User: The target is a DUF982 domain-containing protein from Alphaproteobacteria.

Target sequence: MKSKLWNSPIRIENPETGMVRTVKTVREAKTVLDRFWPDYHGSQHHLAEQVCDEALKGKSRPSEARRAFIAAAVEAHFHIH

Starting minibinder: NNEEVAALGGEEGRRLRLLNALESAIDIAYAYIMSIIKKAKIGSEEAKRLIRMFKRYALEHIEKIIKALDELA

Backbone model:
Amino acid sequence: MKSKLWNSPIRIENPETGMVRTVKTVREAKTVLDRFWPDYHGSQHHLAEQVCDEALKGKSRPSEARRAFIAAAVEAHFHIH
Amino acid sequence: NNEEVAALGGEEGRRLRLLNALESAIDIAYAYIMSIIKKAKIGSEEAKRLIRMFKRYALEHIEKIIKALDELA
Repeated sequence: MKSKLWNSPIRIENPETGMVRTVKTVREAKTVLDRFWPDYHGSQHHLAEQVCDEALKGKSRPSEARRAFIAAAVEAHFHIH
Repeated sequence: NNEEVAALGGEEGRRLRLLNALESAIDIAYAYIMSIIKKAKIGSEEAKRLIRMFKRYALEHIEKIIKALDELA
């Protein structure tokens, strides 16, 4: 099941490589957290995975997952646009 | 909803899209502020880095959005 689009996408930039990813849905956020994250996983990364999983199950709002994803990206020192 | 906002033309549509962008920028600002409060000591290199990122990736964007909204008013 694909997630509904967020009202505003999140663009994250890896400052080491310059790679930019645009994230528009909870499903895409989960993929980035699981597959395209730095090796160190802090507490905000773990929380974002949990909130995204709950949102994919319909147990939390997509906006809550978006906010959790942003907090994880700040923790990981991504540049956010 | 997103479909209604996207379908709105003219200045009403632009204003609503800017308000959505402002909400997003505020969410980003909040994340930086909470990270500064919870994880950095005042004066540390981590706190200085977070403040620079807050200025660059949240504050500047908010200022531009507010200017655009002000021009529509």

Advisor: All structures and changes in binding described here are predicted, not measured.

User: What does H61Q, in the binder's third helix, do?

Advisor: It is favored by the calculation. H61 has no steady partner and Q61 only grazes target H81, so direct contact hardly explains the gain. The interface shifts elsewhere: binder E46 gains a hydrogen bond to target H77, while binder Y57 loses one to target H79. This mutant becomes the current lead.

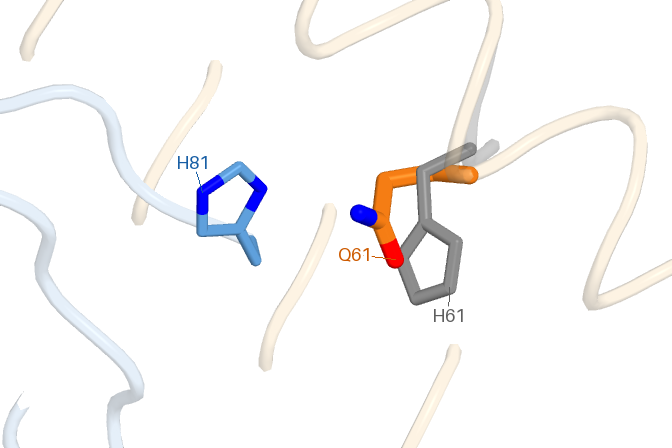
H61Q beside target H81, with the old side chain gray, the new one orange and target residues blue. Each close-up shows one of several predicted models, with close polar atoms joined by dashes; the text counts only contacts that most of the models share.

User: What about D27Y, in helix 2?

Advisor: The mutant is far less likely to bind, by the model. D27 forms a salt bridge with target R66, whereas with tyrosine the binder finds no reliable placement. A bulky, neutral ring is probably a poor substitute for a small acid facing arginine. The current lead stays.

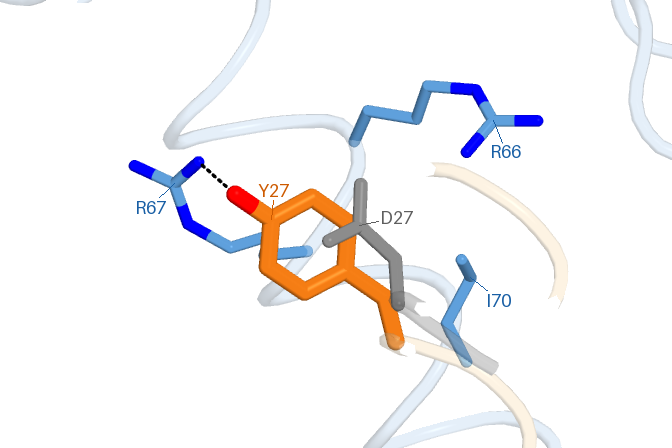
D27Y with target R66, R67 and I70.

User: And A21S and K39L in helix 2, together with Y57W in helix 3?

Advisor: The modelled interaction gets stronger. Locally little changes: position 21 still brushes target S8, position 39 has no steady partner, and W57 rests on target I80 as Y57 does. Elsewhere, binder I28 and L50 gain nonpolar contacts with target I10 and V74, respectively. These may help, but no single mutation can take the credit. All three enter the current lead.

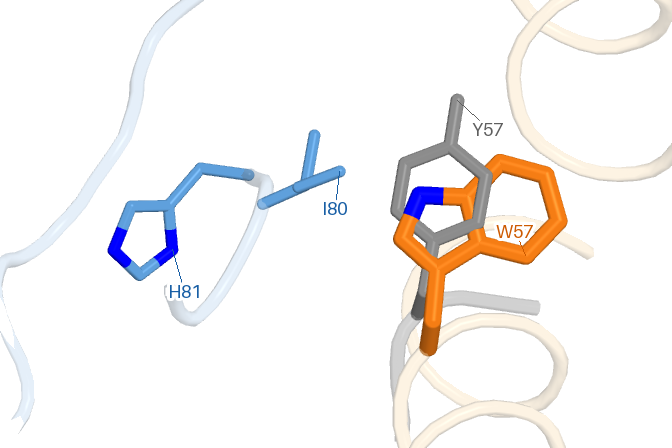
Y57W with target I80 and H81.

User: How does M53N, in helix 3, fare?

Advisor: Predicted affinity is about the same. M53 lies against target H77, while the shorter, polar asparagine only skims target H77, F78 and H79. Binder L50 picks up contact with that same H77, perhaps compensating. The current lead keeps M53.

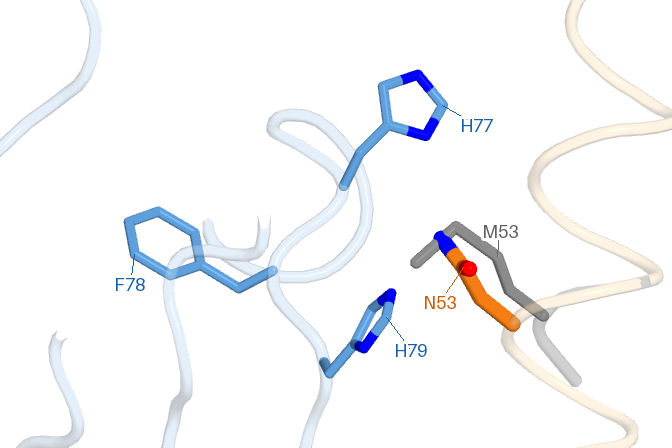
M53N with target H77, F78 and H79.

User: What happens with K64P, further along that helix?

Advisor: It is strongly disfavored by the calculation. Neither residue holds a steady contact with the target here, so lost contacts do not explain it. Proline lacks the backbone NH that a helix needs for hydrogen bonding, and it probably destabilizes helix 3. K64 stays.

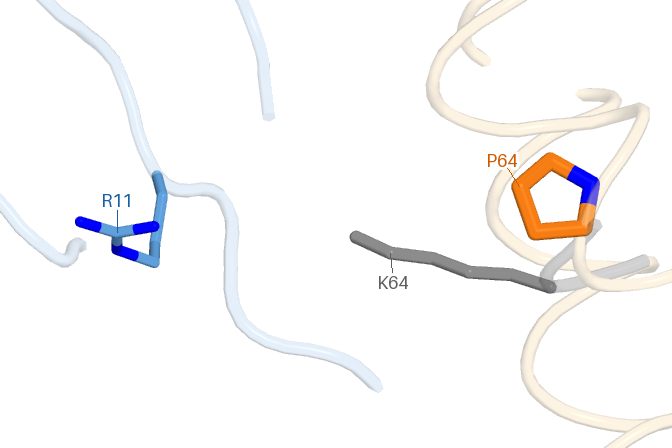
K64P with target R11.

User: What about S21W and S24K in helix 2, plus R49Q in helix 3?

Advisor: Together they are expected to reduce affinity. W21 merely grazes target S8, like the serine it replaces, and Q49 keeps the arginine's hydrogen bond to target H77. Position 24 changes most, trading a hydrogen bond to target R66 for bonds to target S8 and the P9 backbone, and lying against target I10 and R66. Lysine beside arginine may be repulsive, but the mutations' effects cannot be separated. None is kept.

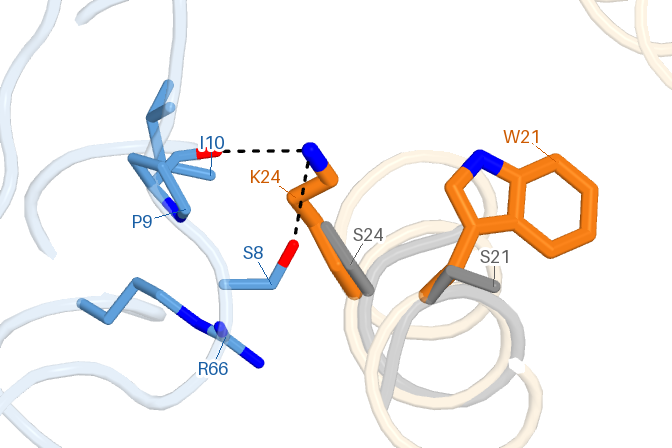
S24K and S21W with target S8, P9, I10 and R66.

User: And Y32I, in helix 2?

Advisor: The modelled interaction gets much weaker. Y32 sits against target V74, and with isoleucine no dependable binding arrangement emerges. Isoleucine is hydrophobic but lacks tyrosine's reach, flat ring and hydroxyl, so a nonpolar side chain alone seems insufficient. The current lead retains Y32.

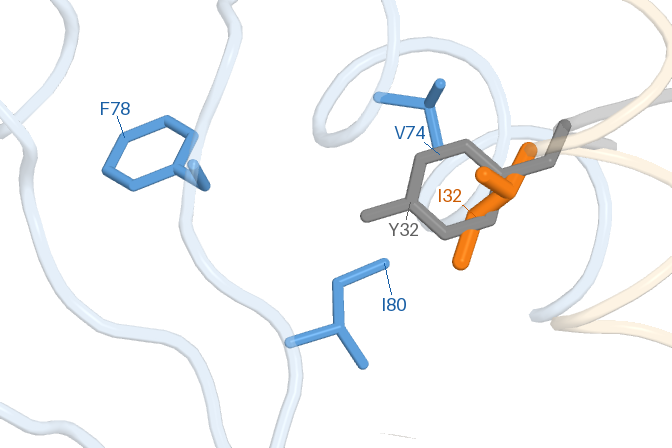
Y32I with target V74, F78 and I80.

User: What does F54K, in helix 3, do?

Advisor: It is expected to enhance affinity. F54 has no steady target contact, whereas K54 lies along target H77 and hydrogen-bonds to both H77 and the target's V74 backbone. A long, flexible chain with a donor at its tip plausibly reaches polar groups that phenylalanine cannot use. Binder Y32 also gains a bond to the target's F78 backbone, although binder E46 loses its hold on H77. K54 joins the current lead.

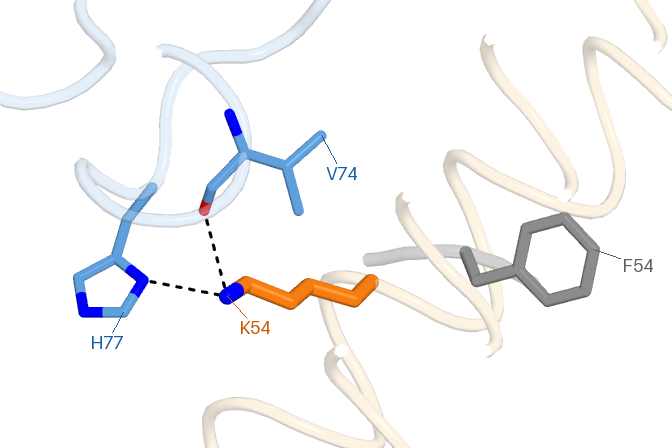
F54K with target V74 and H77.

User: How about D27E?

Advisor: The calculation finds little difference. In the current lead D27 forms a salt bridge with target R67, and the longer glutamate reaches target R66 as well. Either acid appears to suit this positive patch, with no clear benefit from the extra reach. D27 stays.

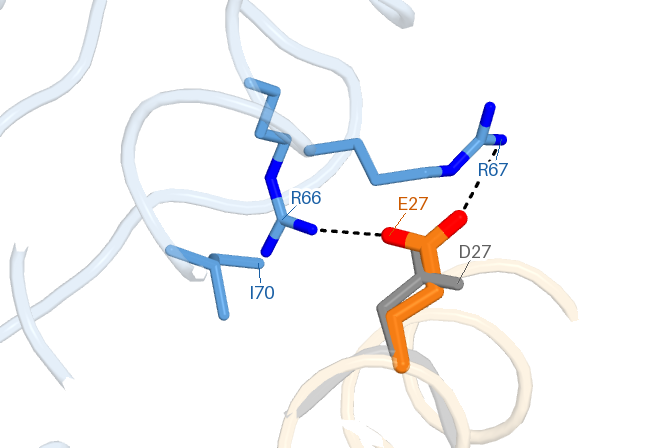
D27E with target R66, R67 and I70.

User: And Y32W?

Advisor: This mutant is much less likely to bind, by the model. Y32 now nestles against target V74 and I80 and hydrogen-bonds to the target backbone at F78 and I80. Tryptophan keeps the packing and also touches target H79, but loses those hydrogen bonds. Taken with Y32I, this suggests that the site needs tyrosine's particular shape and hydroxyl. Y32 remains.

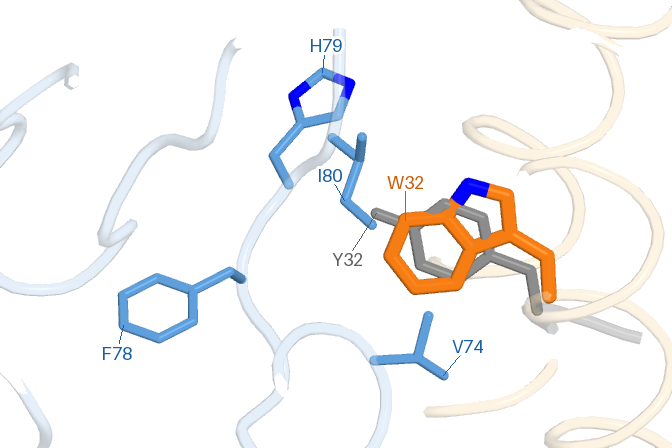
Y32W with target V74, F78, H79 and I80.

User: What about N1A at the binder's N-terminus, with S21G and D27P in helix 2?

Advisor: The combination is disfavored by the calculation. A1 touches target N7 but loses the backbone hydrogen bond to it and the contact with target K4. G21 no longer brushes target S8, and P27 gives up the salt bridge to target R67, just grazing target I70. Glycine and proline also tend to destabilize helices. Any of these changes could contribute, and none is carried forward.

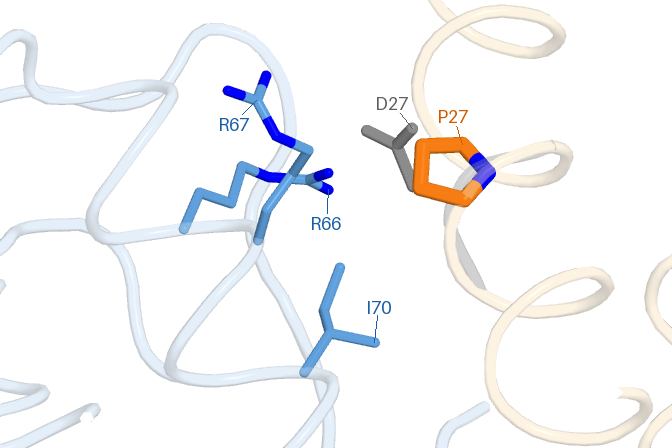
D27P with target R66, R67 and I70.

User: What happens on reverting position 57 with W57Y?

Advisor: The modelled interaction is essentially unchanged. In the current lead W57 spreads over target P15, F78 and H79, while the smaller tyrosine keeps only H79, and binder M53 gains contact with target H77. Either aromatic ring seems adequate, which cautions against crediting tryptophan for the earlier three-mutation gain. W57 stays.

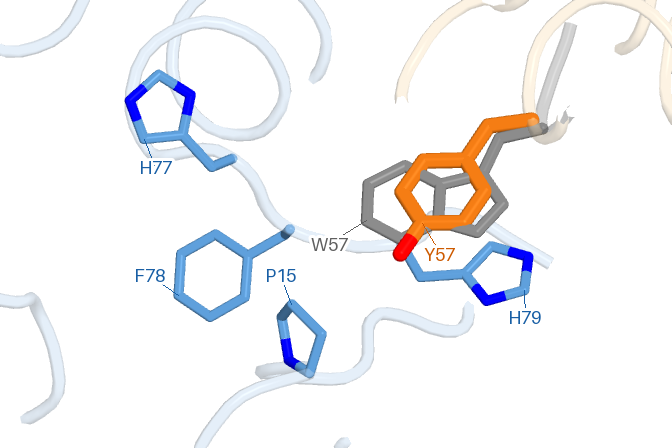
W57Y with target P15, H77, F78 and H79.

User: And N2T, at the start of helix 1?

Advisor: It is expected to leave affinity about where it is. N2 touches target N7 and bonds to it through its own backbone. Threonine keeps the touch and hydrogen-bonds to the target backbone at W6, N7 and S8. Bonds at a chain end may do little more than replace those made with water. N2 is retained.

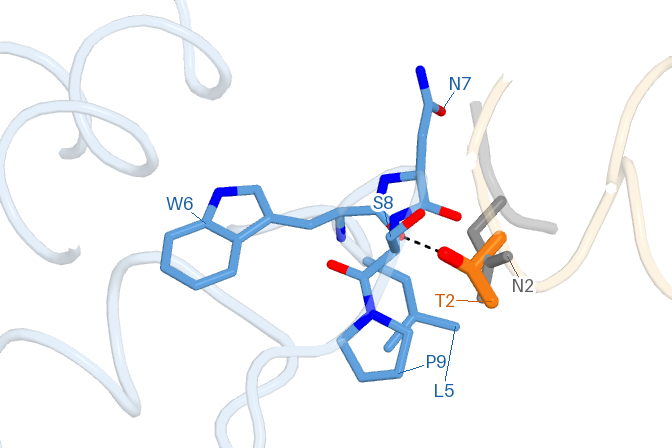
N2T with target L5, W6, N7, S8 and P9.

User: How does N20E, in helix 2, compare?

Advisor: The calculation has no real preference. N20 rests on target N7 and bonds through its backbone to target S8. Glutamate stays against N7 and hydrogen-bonds there instead, while a few packing contacts elsewhere lapse. This looks like a roughly even exchange, and the current lead keeps N20.

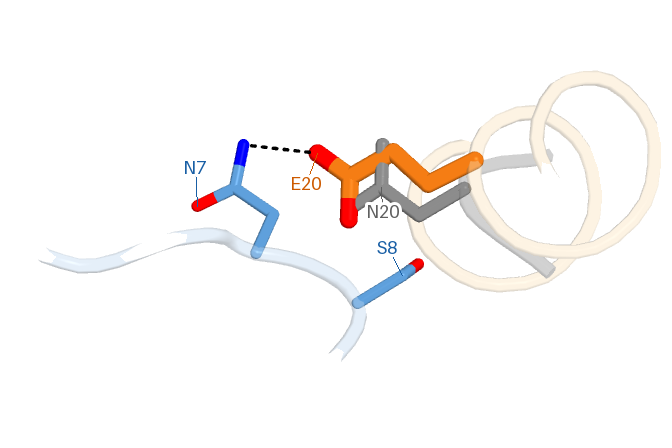
N20E with target N7 and S8.

User: What about E3M, in helix 1?

Advisor: The mutant is about as likely to bind, by the model. E3 leans on target L5, and methionine, although more hydrophobic, makes no lasting contact. The contact with L5 therefore seems to contribute little. E3 stays.

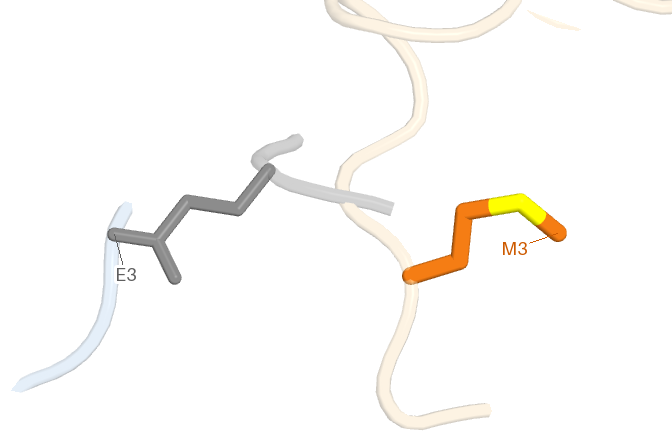
E3M, with the old binder laid onto the new pose and no target residue close enough to be drawn.

User: And S35N in helix 2, with L50V and K64H in helix 3?

Advisor: Predicted affinity holds roughly steady. N35 settles against target V74, which serine only skims, while the shorter V50 draws back from target H77. H64 loses the hydrogen bond that K64 makes in the current lead to the target's H81 backbone. These changes may offset one another, or each may be minor. None is adopted.

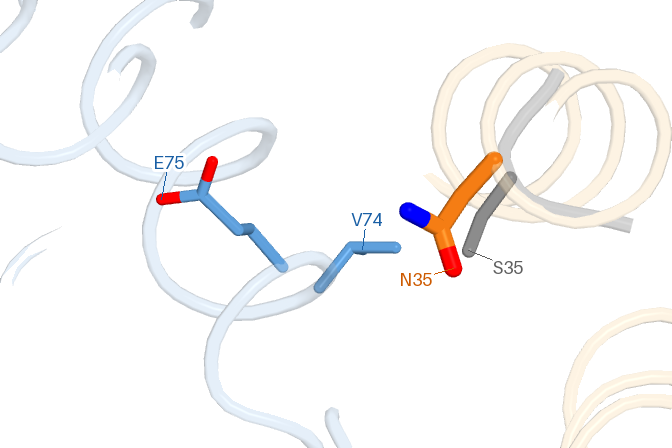
S35N with target V74 and E75.

User: What does N2E do?

Advisor: It is neither favored nor disfavored by the calculation. The asparagine's contacts with target N7 give way to a backbone-to-backbone hydrogen bond with target W6 and packing against target P9. As with threonine, the contacts rearrange to little effect, perhaps because main-chain bonds do not need a specific side chain. N2 stays.

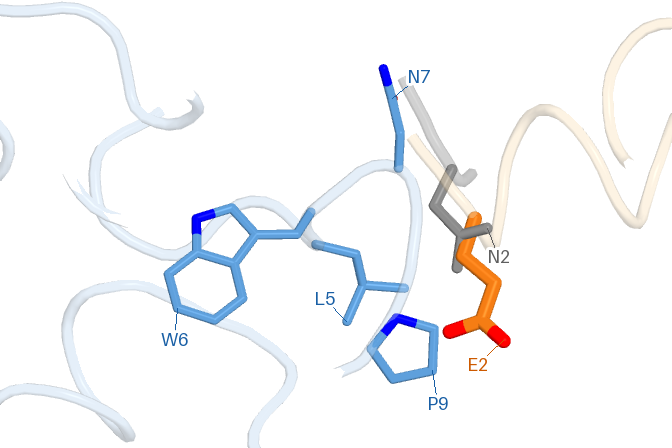
N2E with target L5, W6, N7 and P9.

User: Which design comes out best overall?

Advisor: The lead that emerges with F54K, which also carries H61Q, A21S, K39L and Y57W. It is predicted to bind far better than the starting design, and its modelled interface is confident.

Final sequence: NNEEVAALGGEEGRRLRLLNSLESAIDIAYAYIMSIIKLAKIGSEEAKRLIRMKKRWALEQIEKIIKALDELA

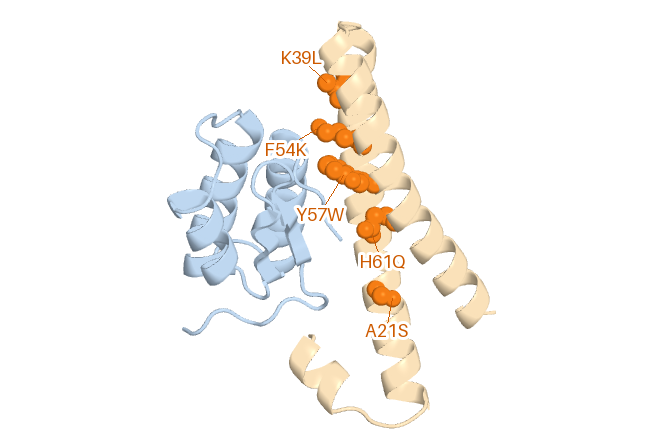
The whole final complex, with the target pale blue, the binder pale orange and side chains that differ from the start as orange spheres.

User: So what does this target want from a binder?

Advisor: The predictions favor a helix 2 that matches both the charged and the nonpolar parts of the target's helical face. Binder position 27 suits an acid, D or E, facing target R66 and R67, with S24 nearby bonding to R66. Binder I28 and A31 cover the hydrophobic patch of target I70, V74 and I80. Position 32 favors tyrosine, which packs there while bonding to the target backbone.

Along helix 3, the predictions favor lysine at 54, reaching target H77 and the V74 backbone. Tryptophan or tyrosine serves at 57, against target H79. Glutamine is preferred to histidine at 61, and in the final model it bonds to the target's I80 backbone, with binder E60 and K64 bonding to target H79 and H81, respectively. Binder positions 2, 3, 20 and 53 tolerate the substitutions tried, with no predicted gain.

The calculation argues most strongly against tyrosine at 27, isoleucine or tryptophan at 32, and proline at 64. Glycine or proline in helix 2, and lysine at 24 beside target R66, also warrant caution, though they are disfavored only in combination with other mutations and are not tested alone.